The target was a pyridoxamine 5'-phosphate oxidase N-terminal domain-containing protein from Actinomycetes.

Target sequence: MPSLDDTAARSLLGSARVARLATIRATDGSPRLVPITFALVDGLVVSAVDRVKPKRHSRLARLRDIDADPRVGLLADHYDDDWSQLWWVRLDATASVHETGDLRARAIDALVAKYEPYRAEPPDGPVVVLAPDRWTGWSAR

Starting nanobody, numbered sequentially along the chain: QLQLVESGGGLVQAGGSMRLSCAASRNVRHMQVGWHRQAPGKQRELVAKILFGYPDYADSVKGRFTISRDNTKNTVYLQMNSLKVEDTAVYYCAAERNTFARSYWGQGTQVTVSS

Predicted structure:
């Protein structure tokens, strides 16, 4: 199977419910990985940050990481014991954080549409926007 | 280290049009870039901003002003149509990557709308 083109990689990423976000630790440059919920808005990847629990330093830490160095990675994959169904998509991206504006509003709408818990309680914090620099993907199919 | 340089200001008759440019010294495609204005004796106010392809406008300029960007030239534009005397101000370009980070500002360009 050849490498996925960007359109196919984006479609596969959109089918996933959870992705893994990698940031560069602001303190020492080591990797940080966290699971995220996310949505796509016109080829951008968007994720909400929960402001309601201020003692959750891991959520604030990714914001500090992004502020110090905006380069991030994103990985989604699908595992199945039928290895003909395997795929993964990796995104190299530049991240930014926004509390207002039309893009944030559209991001919240997309997240609310994708996840039932967000429909019940829409995210009230900032939105992290990942602008793709490079798509890489592979599919067994 | 990011520098922003505004151009295109000047004198224009009410009802006329003008296009402002904000040239960035480096790539700003990942940043929110916008225009603010300050009339004499007033506080600086947001006019328009753009993040990727998503603009936001102050109510006072909606339908008259259009913000756009050309990432190949590292330049953001403000097209101002149907200008009013009330649009007279110094117009500043500003850029920010994150809401919580400092903004970068240009030195401003004067726009004067005469009746």
């Amino acid at each position: 199977m050849p490498s996925l083109d960007d359109t196919a990689a984006r479609s596969l990423l959109g089918s996933a419910r959870v992705a893994r976000l990698a940031t560069i630790r602001a303190t020492d440059g080591s990797p940080r990985l966290v699971p995220i919920t996310f949505a796509l808005v016109d080829g951008l990847v968007v994720s909400a940050v929960d402001r309601v629990k201020p003692k959750r330093h891991s959520r604030l830490a990714r914001l500090r990481d992004i502020d110090a160095d905006p380069r991030v990675g994103l990985l989604a994959d699908h595992y199945d014991d039928d290895w003909s169904q395997l795929w993964w998509v990796r995104l190299d991206a530049t991240a930014s954080v926004h509390e207002t504006g039309d893009l944030r509003a559209r991001a919240i709408d997309a997240l609310v549409a994708k996840y039932e818990p967000y429909r019940a309680e829409p995210p009230d914090g900032p939105v992290v926007v990942l602008a793709p620099d490079r798509w890489t993907g592979w599919s067994a199919r | 280290q990011l520098q922003l340089v505004e151009s295109g200001g000047g004198l224009v008759q009410a009802g006329g049009s003008m296009r402002l440019s904000c040239a960035a010294s480096r790539n700003v495609r990942h940043m929110q870039v916008g225009w603010h204005r300050q009339a004499p004796g007033k506080q600086r106010e947001l006019v328009a901003k753009i993040l990727f392809g998503y603009p936001d406008y102050a109510d006072s300029v909606k339908g008259r002003f259009t913000i756009s960007r050309d990432n190949t030239k590292n330049t953001v534009y403000l097209q101002m149509n149907s200008l009013k005397v009330e649009d007279t101000a110094v117009y500043y370009c500003a850029a920010e990557r994150n809401t919580f980070a400092r903004s970068y500002w240009g030195q401003g360009t004067q726009v004067t709308v005469s009746s």

All structures and binding outcomes here were computed, not measured.

Engineered into the starting nanobody, the CDR3 replacement Ala101→Ser was predicted to tighten binding greatly. Both side chains only grazed target Asp67, and binder His30 lost its hydrogen bond to target Thr94. A hydroxyl could suit the nearby carboxylate, but these contacts did not explain so large a gain. This design became the current lead.

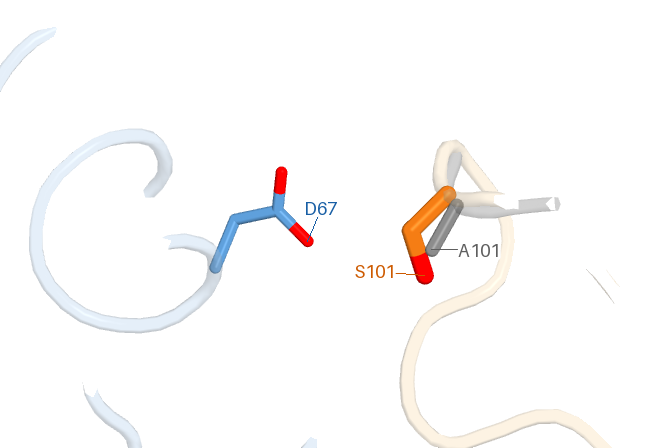
Ala101→Ser beside target Asp67, with the old side chain gray, the new one orange and target residues blue. Only one of the repeated predictions is pictured each time, with dashes for its possible hydrogen bonds; a bond that most other predictions lack is treated as absent in the text.

Phe52→Tyr, in CDR2, strengthened predicted binding. The ring stayed against target Leu44, Val129 and Ala131 but left Leu103, while binder Tyr54 stopped resting on target Asp102. Tyrosine preserved the aromatic fit to this hydrophobic strand surface, though no new contact accounted for its advantage. It joined Ser101 in the current lead.

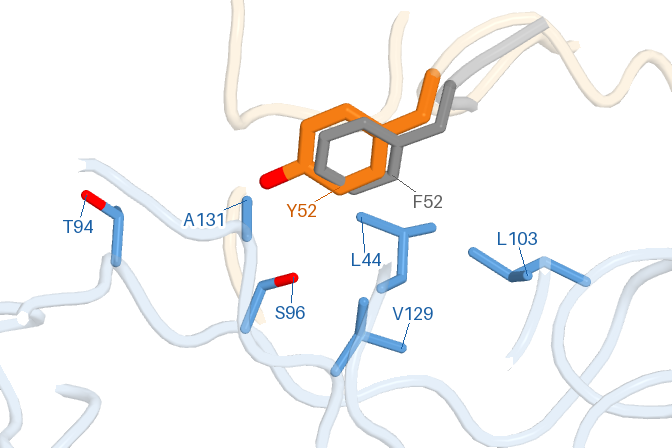
Phe52→Tyr among target Leu44, Leu103, Val129 and Ala131.

Incorporating Thr99→Leu in CDR3 was expected to reduce affinity sharply. Threonine had paired backbone to backbone with target Val97, made further hydrogen bonds to the main chain of Val97 and Glu99, and leaned on Glu99. Leucine kept the pairing and touched both residues but lost the further bonds, suggesting that hydrophobic contact could not replace the hydroxyl. Thr99 stayed.

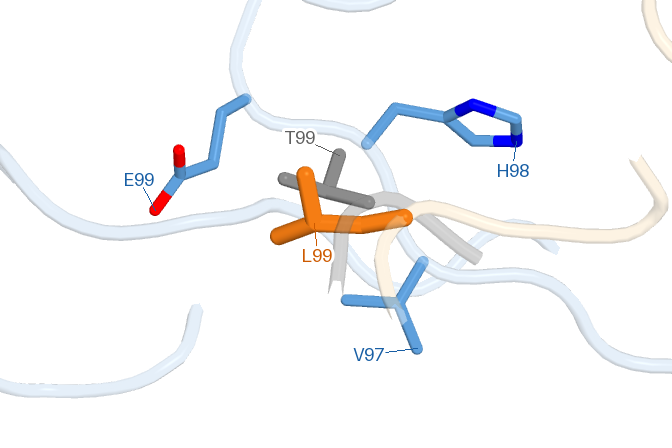
Thr99→Leu alongside target Val97, His98 and Glu99.

Built into the current lead, Thr99→Arg loosened modelled binding considerably. Arginine formed a salt bridge with target Glu99 but gave up all of threonine's bonds to the target backbone. The pose shifted: binder Arg29, His30 and Asn98 gained hydrogen bonds, while binder Lys49 and Leu51 lost their contacts. The charge pair apparently could not make up for a close fit along the strand, and the design was dropped.

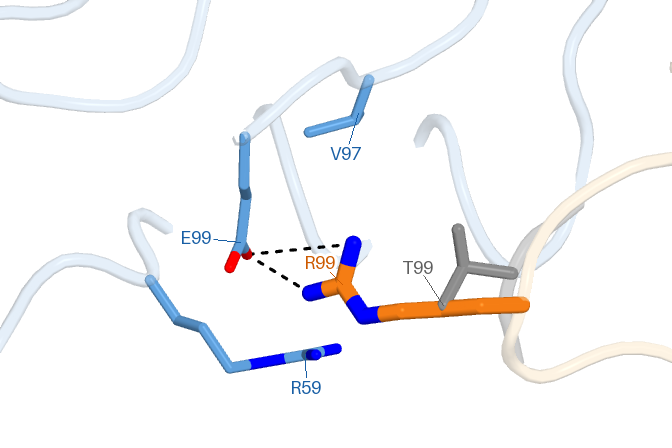
Thr99→Arg near target Arg59, Val97 and Glu99, with the old binder laid onto the new pose.

Ser101→Asp greatly weakened computed binding. In the model of the current lead, the serine hydrogen-bonded to target Asp67. Aspartate instead put a negative charge beside that carboxylate, probably trading a favorable bond for repulsion. Ser101 was kept.

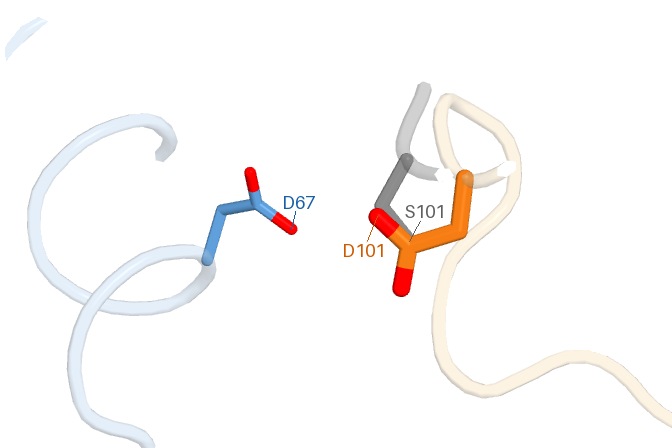
Ser101→Asp next to target Asp67.

Introducing Tyr52→Met was predicted to cut affinity steeply. Tyrosine had covered target Leu44, Val129 and Ala131, whereas the methionine design could not be placed reliably on the target. A flexible chain may be a poor stand-in for a flat ring here, but there were no trustworthy contacts to check this against. The lead was unchanged.

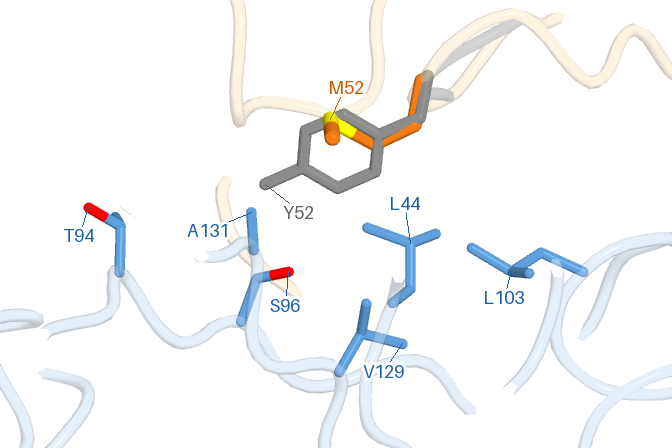
Tyr52→Met laid onto the earlier design's pose, near target Leu44, Val129 and Ala131.

Placed in the current lead, the CDR2 replacement Leu51→Tyr was computed to loosen binding substantially. Tyrosine kept leucine's contacts with target His98 and Leu103 and also reached Ser96 and Val129. Binder Gln32 gained contacts too, but binder Tyr52 lost target Leu44 and Val129, and binder Tyr54 exchanged target Arg106 for Leu44. The larger ring seemed to crowd its neighbors out of their places, so Leu51 remained.

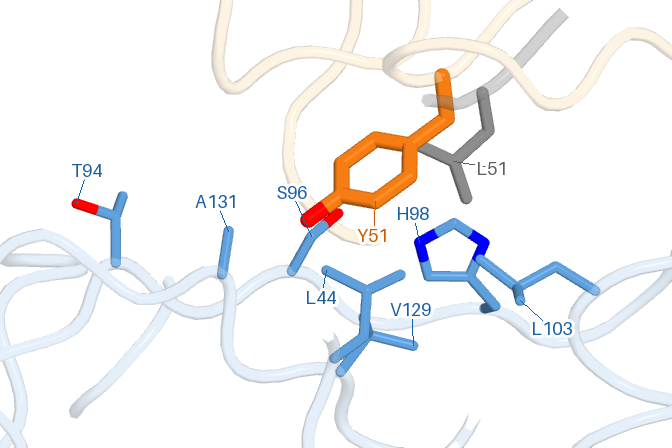
Leu51→Tyr among target Ser96, His98, Leu103 and Val129.

Lys49→Tyr, also in CDR2, markedly weakened predicted binding. Lysine had hydrogen-bonded to target Thr100, while tyrosine only skimmed Thr100 and Gly101 in that loop. The rigid ring probably could not bring its donor to where the flexible amine had reached. Lys49 was retained.

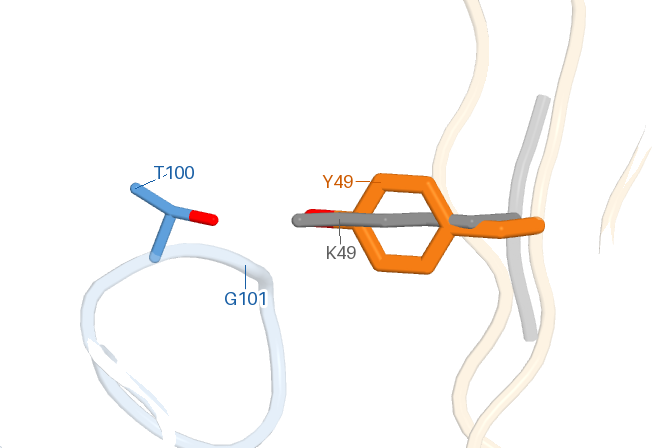
Lys49→Tyr beside target Thr100 and Gly101.

Incorporating Thr99→Lys reduced modelled affinity by a wide margin. Threonine's hydrogen bonds to target Val97 and Glu99 disappeared, and lysine hardly reached Glu99 despite its opposite charge. Binder Arg29 and His30 gained hydrogen bonds, but binder Lys49 and Asn98 each lost one, and Leu51 parted from target Leu103. This again pointed to a need for a short side chain able to bond to the target backbone, and Thr99 stayed.

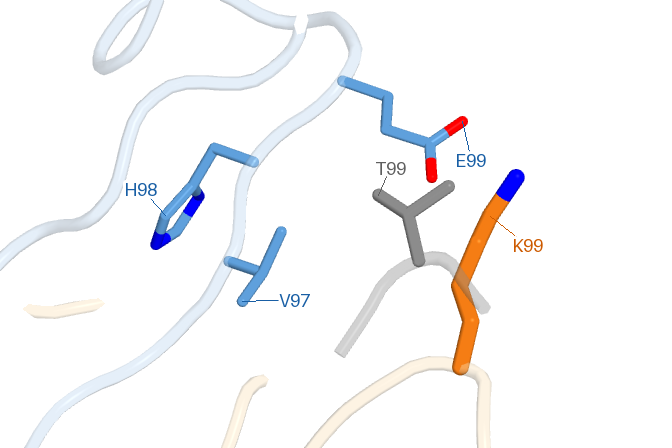
Thr99→Lys alongside target Val97, His98 and Glu99.

Engineered into the current lead, Tyr52→Lys was expected to loosen binding severely. No dependable model of the complex emerged, so the new contacts were unknown. A charged amine would plausibly be costly to bury against target Leu44, Val129 and Ala131, where the ring had sat. The design was set aside.

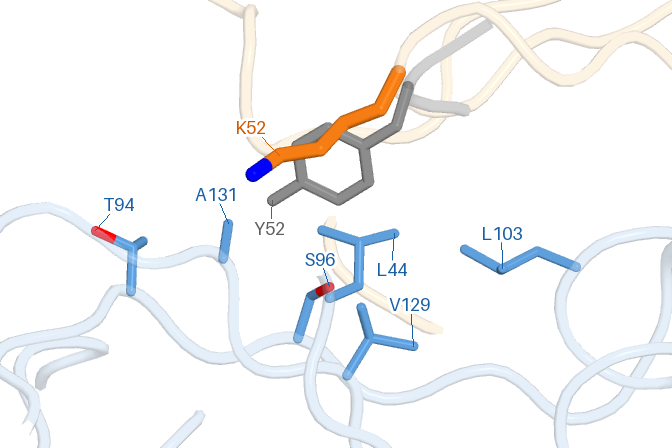
Tyr52→Lys laid onto the earlier design's pose, near target Leu44, Val129 and Ala131.

Asn98→Phe, in CDR3, left computed binding much weaker. Asparagine had hydrogen-bonded to target Asp67 and the backbone of Val97. Phenylalanine lay against target Leu63, Asp67 and Val97 without either bond. Binder Arg97 gained contacts, but binder Phe100 lost target Leu63. The new ring likely left polar partners unsatisfied while competing with its neighbor, and Asn98 was kept.

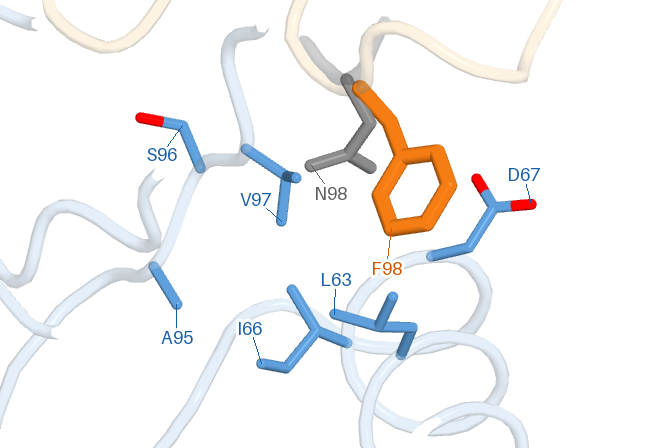
Asn98→Phe among target Leu63, Asp67 and Val97.

Introducing Tyr54→Ile in CDR2 was predicted to lower affinity greatly. Isoleucine preserved the packing against target Leu103 and Arg106 and added Asp102 on the same helix, but lost tyrosine's hydrogen bond to target Asp42. Covering the helix was apparently not enough without the ring and its hydroxyl. The lead kept Tyr54.

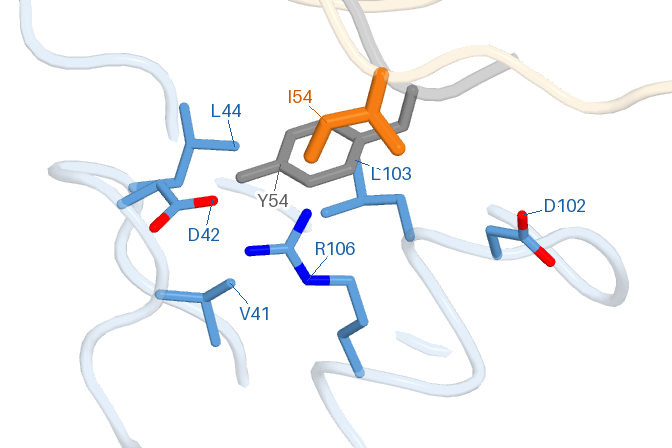
Tyr54→Ile near target Asp42, Asp102, Leu103 and Arg106.

Built into the current lead, the CDR3 replacement Phe100→Val loosened modelled binding sharply. Phenylalanine had spanned target Leu63 and Val97, whereas valine merely brushed target Glu99. Binder Arg97 picked up contacts with target Ser96 and Val97, which did not compensate. Valine, though hydrophobic, was probably too short to bridge helix and strand, and was not carried forward.

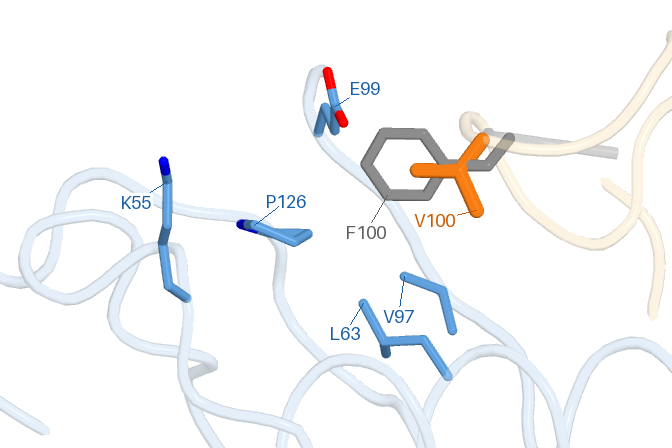
Phe100→Val near target Leu63, Val97 and Glu99.

Tyr54→Asn weakened predicted binding considerably. Asparagine still touched target Leu103 and hydrogen-bonded to Arg106 instead of lying against it, but the bond to target Asp42 was gone. Together with the isoleucine design, this suggested that the position needed both a broad packing surface and a donor long enough to reach Asp42. Tyr54 remained.

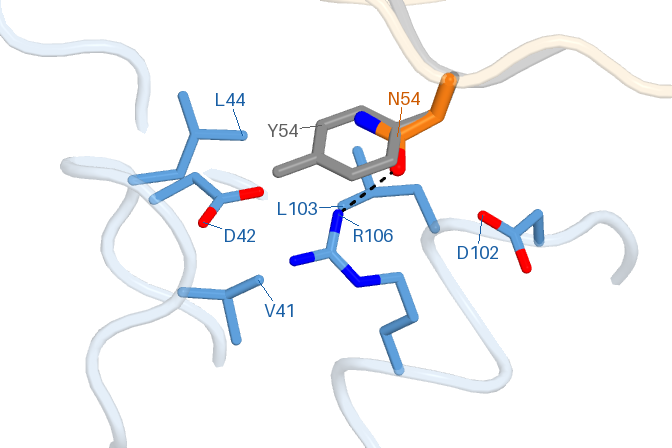
Tyr54→Asn near target Asp42, Leu103 and Arg106.

Incorporating Arg97→Val in CDR3 was expected to reduce affinity substantially. Arginine had hydrogen-bonded to the backbone of target Ile66 and Asp67 and rested against Pro70. Valine made only glancing contact with target Ser96 and His98, and binder Phe100 lost target Leu63. The carbonyls at the end of that helix likely favored a long, positively charged donor, and Arg97 was retained.

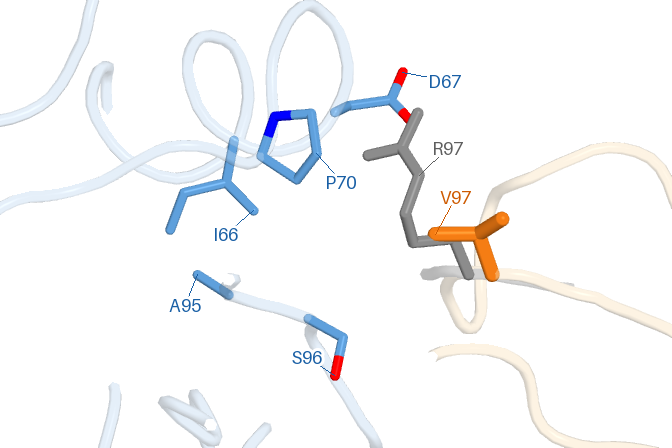
Arg97→Val near target Ile66, Asp67, Pro70 and Ser96.

Placed in the current lead, Tyr52→Trp was computed to loosen binding greatly. Tryptophan kept target Leu44 and Ala131 but exchanged Val129 for Leu103, and binder Tyr54 regained target Asp102. The bulkier indole may have fitted the patch less well, implying that ring size mattered as well as aromatic character. Tyr52 stayed.

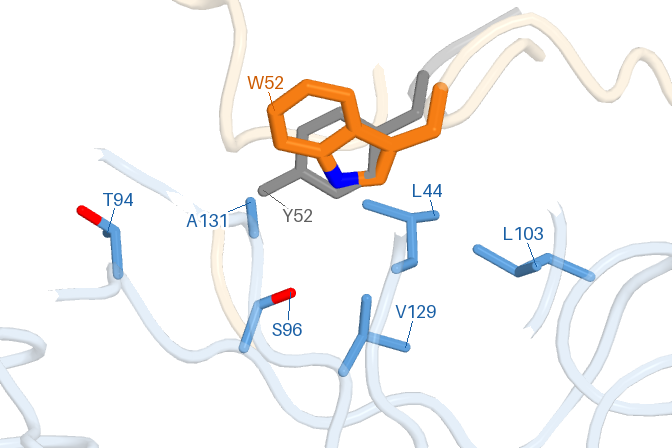
Tyr52→Trp among target Leu44, Leu103, Val129 and Ala131.

The best design overall carried Ala101→Ser + Phe52→Tyr. It was predicted to bind far better than the starting nanobody, and its interface was modelled with moderate confidence.

Final sequence: QLQLVESGGGLVQAGGSMRLSCAASRNVRHMQVGWHRQAPGKQRELVAKILYGYPDYADSVKGRFTISRDNTKNTVYLQMNSLKVEDTAVYYCAAERNTFSRSYWGQGTQVTVSS

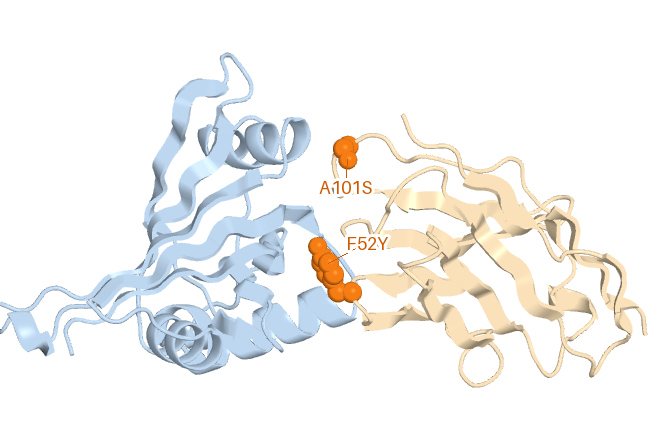
The whole final complex, with the target pale blue, the binder pale orange and the side chains of binder Tyr52 and Ser101 as orange spheres.

For this target, the predictions favored an interface carried by CDR2 and CDR3. In CDR2, they preferred a flexible donor, Lys49, for target Thr100; a moderately sized hydrophobic residue, Leu51, that left its neighbors room; a single aromatic ring, best as Tyr52, over target Leu44, Val129 and Ala131; and Tyr54, covering the helix while bonding to target Asp42. Binder Asp56 and the CDR1 residue His30 also made contact but were never varied.

In CDR3, the predictions favored Arg97 reaching the target backbone at Ile66 and Asp67, compact polar Asn98 and Thr99 bonding to the target main chain around Val97, the large hydrophobic Phe100 across target Leu63 and Val97, and a small neutral donor, Ser101, beside target Asp67. They disfavored a negative charge at binder position 101, longer side chains at 99, extra bulk at 51, flexible chains or a double ring at 52, and shorter side chains at 54, 97 or 100. Wherever a replacement traded an existing hydrogen bond for more packing or a salt bridge, predicted binding suffered.